User: One glutamate on a helix of this Cytophagales toxin touches both CDR1 and CDR3 of a nanobody.

The target is: MHNYYISEKALEDLENIWEYTDKQWSRQQANLYLEIIFAAIELISEDPLKNKEYKKLKRKYRASRVKSHVIFYLLTETGIIEIIRILHKSMDLNDKFE

The starting binder is: QVQLVESGGGLVQPGGRLRLSCAASGFPVRLATIQWYRQSPGTERELVAAINVLSGSTDYGDSVKGRFTISRDNAKTTVYLEMNSLKPEDTATYYCSARTGRRNYWGRGTQVTVSS

What surrounds that glutamate?

Advisor: Target E15 lies between hydrophobic L11, L14, W18, L34 and F38 and polar E12, N16 and E19, with the Y4–I6 strand nearby. Numbering is sequential along each chain, not an antibody scheme. Every structure and binding outcome here is computed, not measured. Each round edits the parent sequence, the best binder so far.

User: Binder P28, in CDR1, rests on target W18. Does P28A retain, exceed or fall short of the parent's binding?

Advisor: It retains the predicted binding, and the parent stays. Alanine still reaches W18, so the proline ring seems dispensable, though binder G101 loses its backbone hydrogen bond to E15.

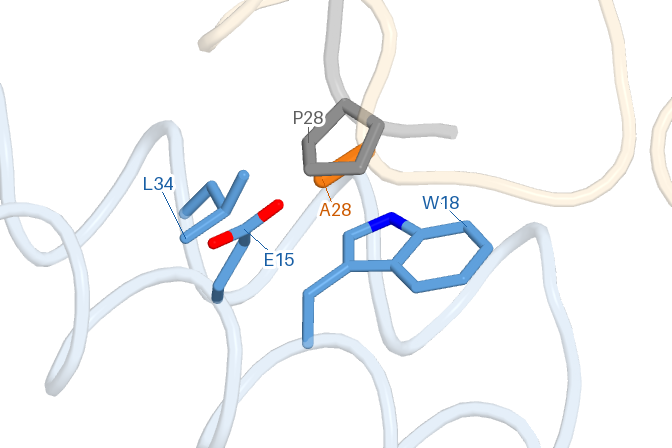
P28A near target E15, W18 and L34, with the old side chain gray, the new orange and target residues blue. Here and below, any dashes link polar atoms that lie close in one sampled model; only those that persist from model to model count as bonds in the text.

User: In CDR1, G26 grazes target W18 and R27, while L31 nestles among target L11, L14, E15, L34 and F38. Is G26S+L31I worth pursuing?

Advisor: No, it is predicted to bind worse. No reliable pose emerges, and the two edits' effects cannot be separated here.

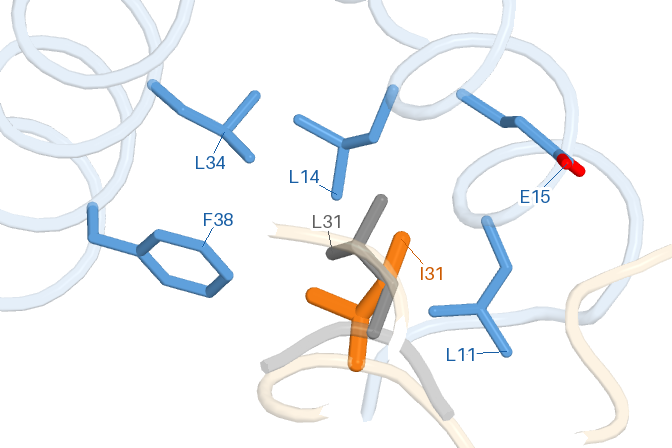
L31I with target L11, L14, E15, L34 and F38.

User: L54, in CDR2, leans on target I6 and F38. With L54Y, would the binder hold on more firmly?

Advisor: Yes, more firmly in the model, so this becomes the parent. Tyrosine keeps both contacts and adds target Y4 and L11, probably because its larger ring spans strand and helices.

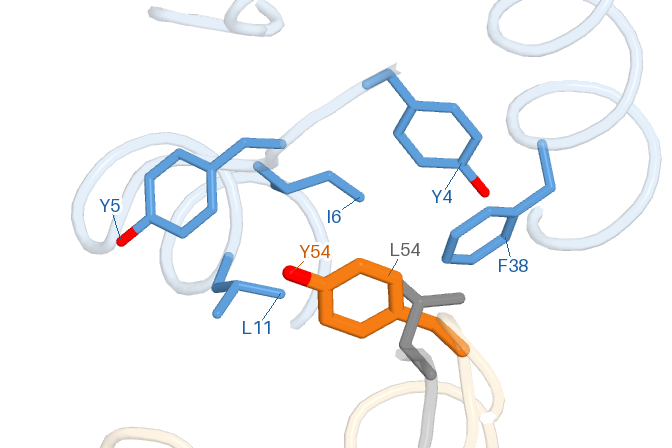
L54Y with target Y4, Y5, I6, L11 and F38.

User: Binder L31 now touches target L14, E15, L34 and F38. Would you expect L31I alone to destabilise the complex?

Advisor: No, it is predicted to stabilise it, and is kept. Isoleucine gives up L34, so the gain may reflect shape. This casts suspicion on G26S earlier, although that parent lacked Y54.

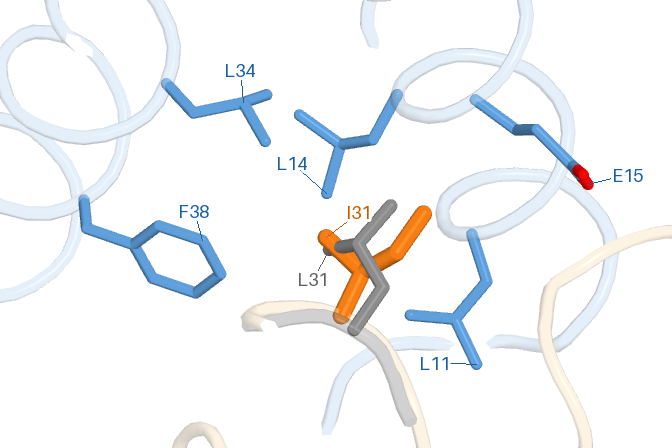
L31I amid target L11, L14, E15, L34 and F38.

User: Binder I31 sits against target L14, E15 and F38. What does I31F do to affinity?

Advisor: It reduces predicted affinity. Phenylalanine regains L34, but its ring may be too bulky here; touching more need not mean fitting better.

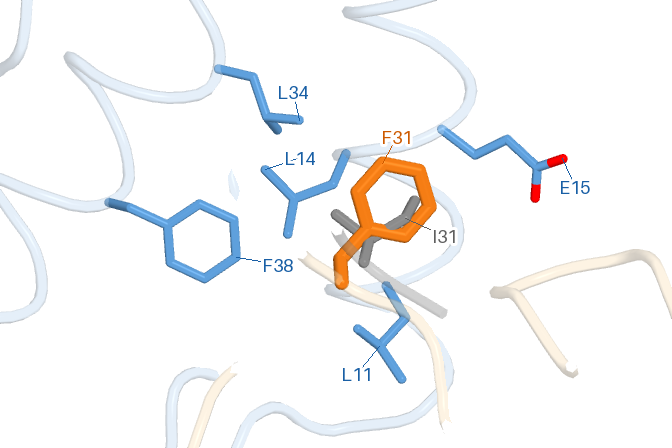
I31F with target L11, L14, E15, L34 and F38.

User: R102, in CDR3, touches target E12, hydrogen-bonds to E15 and N16, and forms a salt bridge with E19. If R102M were made, would binding suffer?

Advisor: Yes, predicted binding suffers greatly, with no dependable pose. Methionine is long but uncharged, so this acidic patch probably needs a positive partner.

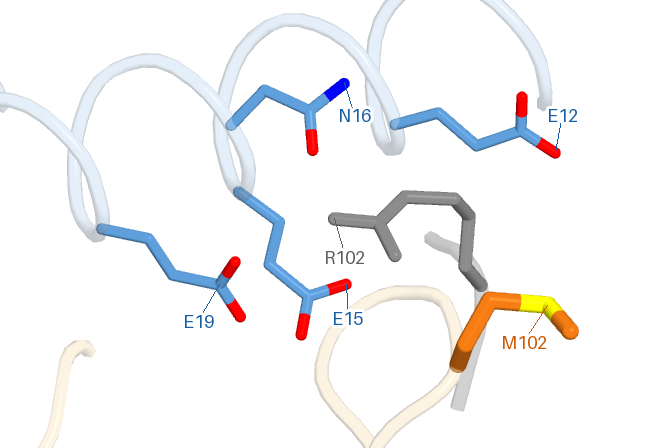
R102M with target E12, E15, N16 and E19.

User: Binder F27 brushes target W18, and T100, in CDR3, hydrogen-bonds to E15. How does F27L+T100I compare with the parent?

Advisor: Its predicted binding falls short. The pose shifts: L27 skims target N31, I100 lies against E15 and W18, and binder Y54 leaves Y4 and F38. Losing threonine's hydroxyl may matter, but either edit could be responsible.

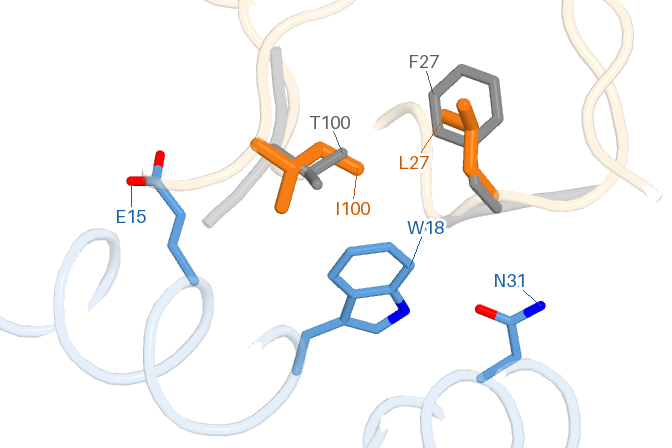
F27L+T100I with target E15, W18 and N31, the old binder overlaid on the new pose.

User: Binder P28 still rests on target W18. Is P28I worth pursuing?

Advisor: No, predicted binding is far worse, and the pose is uncertain. Since alanine was tolerated, the larger, branched side chain may crowd this spot.

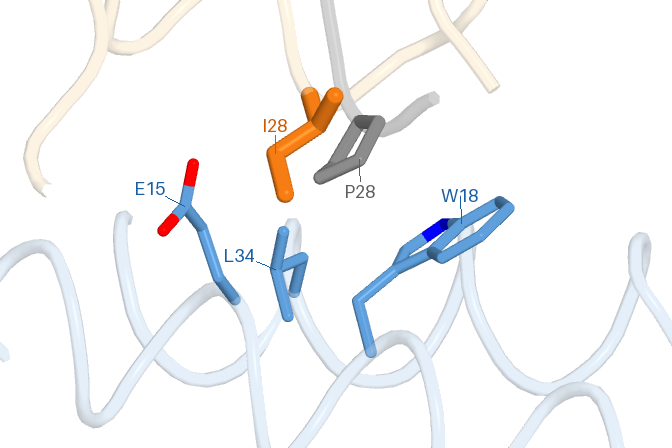
P28I with target E15, W18 and L34.

User: R99, in CDR3, only grazes target E8. Would R99W give a firmer hold?

Advisor: No, the modelled hold is weaker. Tryptophan also just grazes E8, so the contacts don't explain the loss.

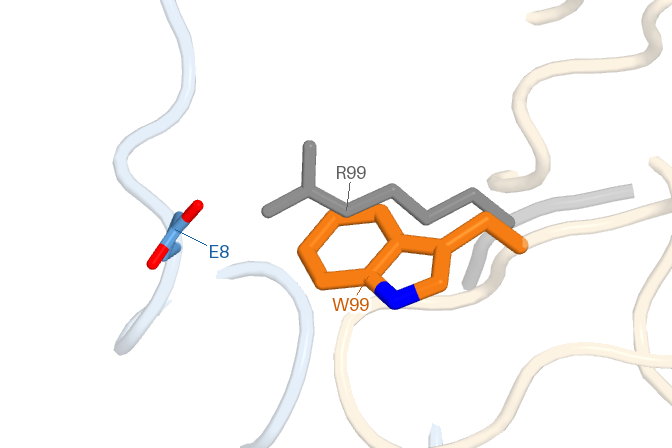
R99W beside target E8.

User: Binder Y54 touches target Y4, I6 and F38 and hydrogen-bonds to I6's backbone; binder Y105 skims E15. Would Y54L+Y105L destabilise the complex?

Advisor: Yes, that is the prediction. L54 keeps I6 and F38 and gains a backbone hydrogen bond to target H2, but loses Y4 and the bond to I6. L105 has no lasting contact. Either edit could contribute.

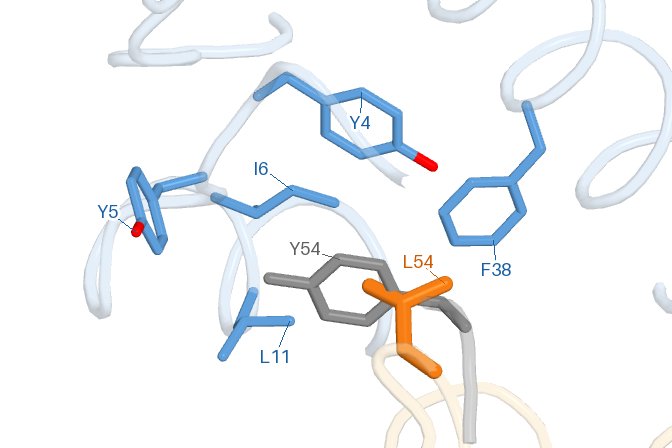
Y54L with target Y4, Y5, I6, L11 and F38.

User: What does R99K, at the binder position grazing target E8, do to affinity?

Advisor: It leaves predicted affinity about the same, so R99 stays. Lysine makes no consistent contact, while binder S55 picks up target H2. Given the tryptophan result, charge or flexibility may matter here.

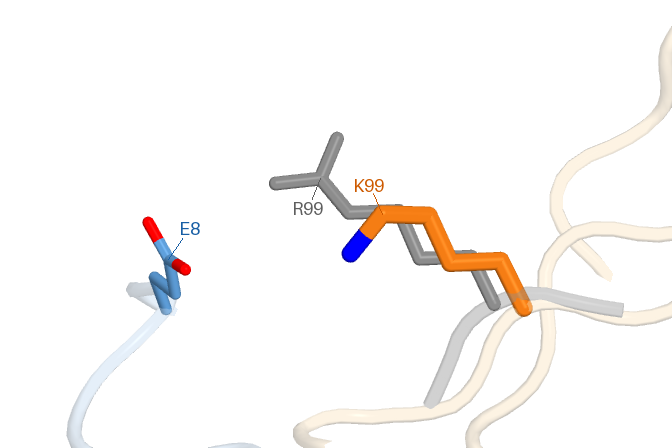
R99K beside target E8.

User: If Y54L alone were made, where the binder's tyrosine meets target Y4, I6 and F38, would binding suffer?

Advisor: Yes, predicted binding suffers. Leucine holds only F38, supporting the idea that tyrosine helps by reaching the strand.

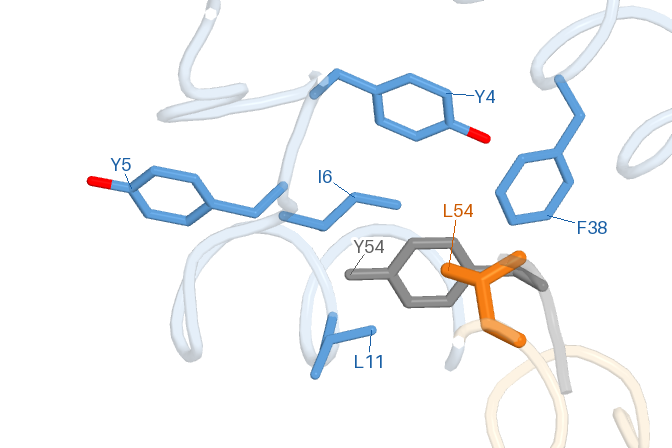
Y54L near target Y4, Y5, I6, L11 and F38.

User: Binder T100 hydrogen-bonds to target E15. Does T100V match the parent's binding?

Advisor: It falls short in the prediction. Valine touches E15 without that bond, and the hydrogen bonds from binder Y54 to I6 and R102 to N16 vanish too. Valine is nearly threonine's shape, which points to the missing hydroxyl.

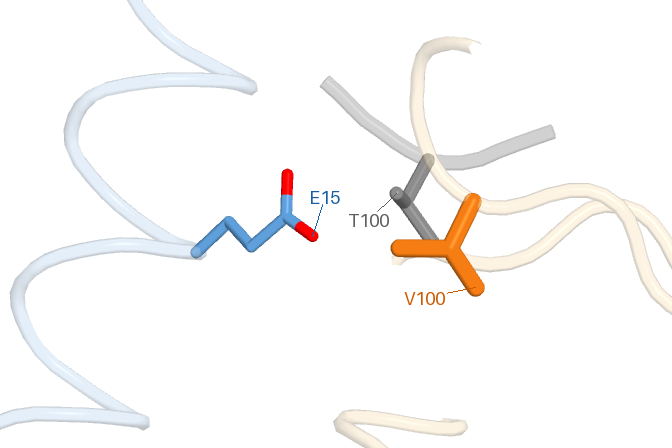
T100V beside target E15.

User: Binder P28 contacts target W18, and S55, in CDR2, brushes H2. Is P28A+S55Y worth pursuing?

Advisor: Yes, it is predicted to bind better, and both edits enter the parent. A28 keeps W18. Y55 covers target H2, Y4, Y5 and I6, taking over the hydrogen bond to I6's backbone, while Y54's backbone now bonds to Y4. P28A was neutral in an earlier parent, so S55Y is the likelier cause, though untested alone.

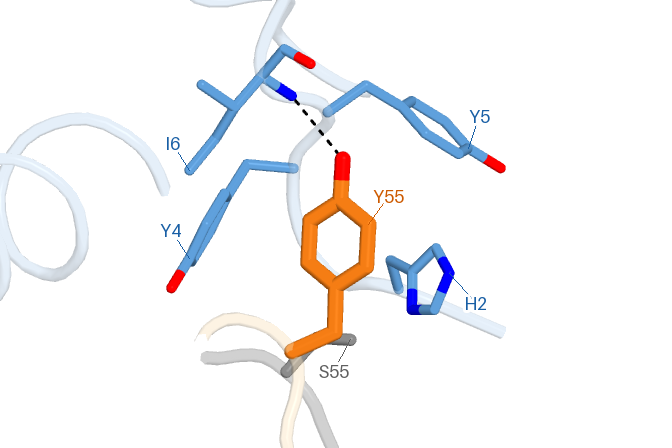
S55Y with target H2, Y4, Y5 and I6.

User: Binder Y55 lies along target H2, Y4, Y5 and I6. Would Y55R hold more firmly?

Advisor: No, about as firmly in the model, so Y55 stays. Arginine touches Y5 and hydrogen-bonds to Y4's backbone, while binder Y54 returns to I6. The two positions seem able to share the strand in different ways.

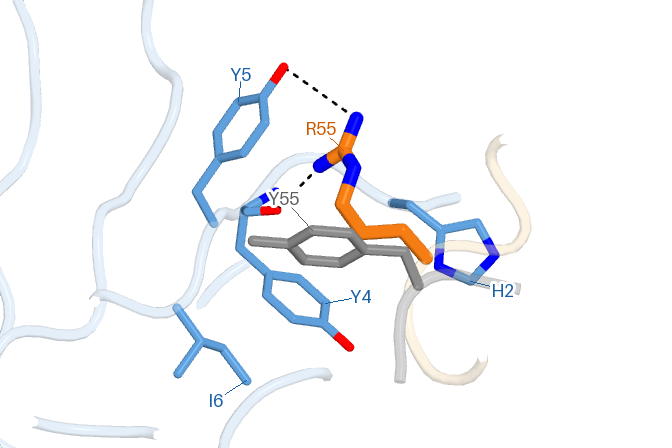
Y55R with target H2, Y4, Y5 and I6.

User: R30, in CDR1, lies on target L34 and F38 and forms a salt bridge with E35; binder T100 bonds to E15. Would R30S+T100S destabilise the complex?

Advisor: Yes, severely in the prediction, leaving no trustworthy pose. Serine keeps a hydroxyl at 100 but lacks arginine's reach and charge at 30, making R30S the stronger suspect, though neither edit is isolated.

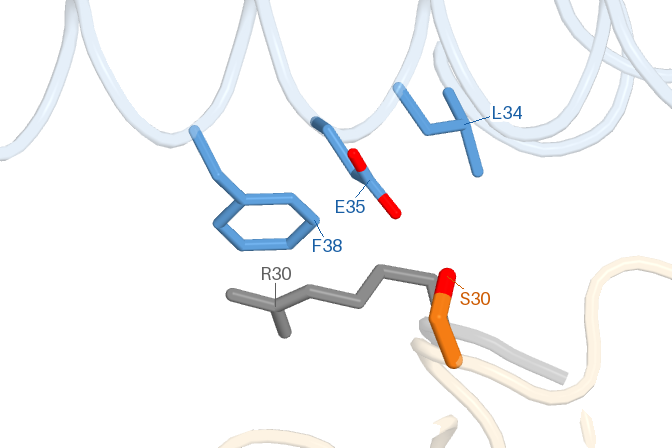
R30S with target L34, E35 and F38.

User: What does R30W do to affinity, given the binder arginine's contacts with target L34, E35 and F38?

Advisor: It reduces computed affinity. Tryptophan touches all three but cannot form the salt bridge, so packing apparently does not replace charge.

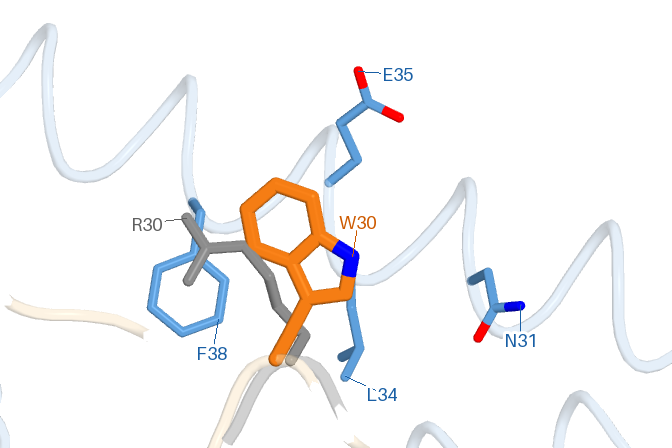
R30W with target N31, L34, E35 and F38.

User: Binder F27 skims target W18, and R30 pairs with E35 beside L34 and F38. If F27M+R30Y were made, would binding suffer?

Advisor: Yes, predicted binding drops sharply. M27 still skims W18, while Y30 merely touches E35. The lost salt bridge fits the other edits at 30, but F27M may contribute.

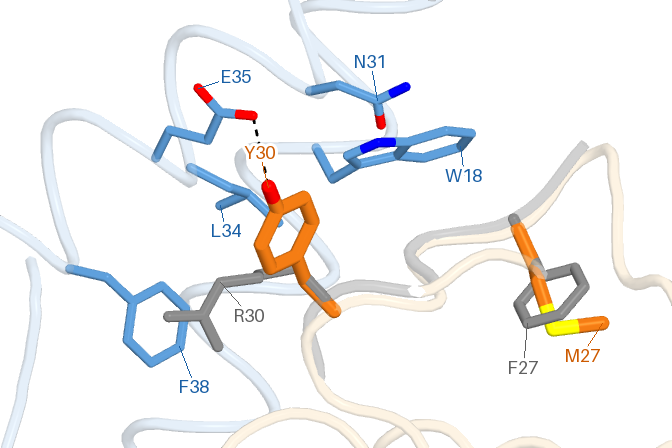
F27M+R30Y with target W18, N31, L34, E35 and F38.

User: Binder R102 forms salt bridges with target E15 and E19 and hydrogen-bonds to N16. Does R102K retain, exceed or fall short of the parent's binding?

Advisor: It exceeds it in the prediction and is kept. Lysine preserves the links to N16 and E19, and the backbones of both K102 and binder G101 hydrogen-bond to E15. Unlike methionine it keeps the charge, and its slimmer tip may let the loop settle better.

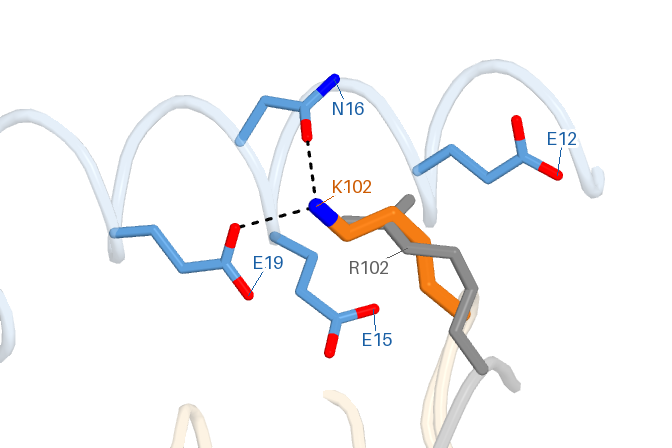
R102K with target E12, E15, N16 and E19.

User: Which design is best overall?

Advisor: The one carrying P28A+L31I+L54Y+S55Y+R102K, predicted to bind far better than the start, with a confidently modelled interface.

Its sequence is: QVQLVESGGGLVQPGGRLRLSCAASGFAVRIATIQWYRQSPGTERELVAAINVYYGSTDYGDSVKGRFTISRDNAKTTVYLEMNSLKPEDTATYYCSARTGKRNYWGRGTQVTVSS

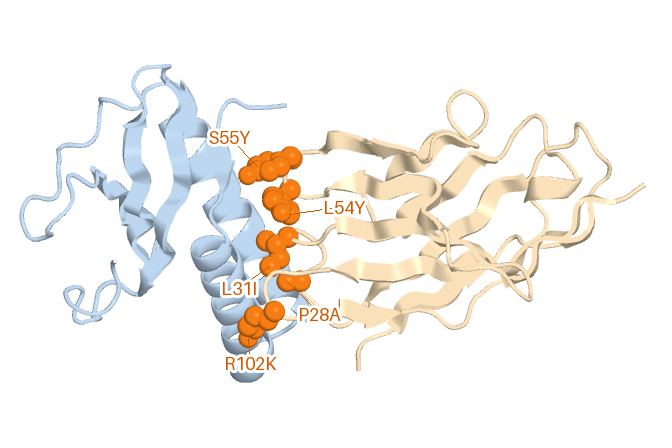
The whole final complex, target pale blue and binder pale orange, with side chains that differ from the start as orange spheres.

User: What does this target want from a binder?

Advisor: The predictions favor positive charge facing its acidic residues: binder R30 at E35, and K102 and R103 at E19, though R103 is never varied. Target E15 suits hydrogen-bond donors, namely T100's hydroxyl and the CDR3 backbone.

On the hydrophobic face, they favor isoleucine at binder 31, against target L11, L14 and F38, and compact alanine or proline at 28, against W18. Tyrosine at 54 beats leucine, and tyrosine or arginine at 55 can engage the strand's backbone.

They disfavor uncharged replacements at 30 and 102, losing the hydroxyl at 100, and added bulk such as isoleucine at 28, phenylalanine at 31 or tryptophan at 99.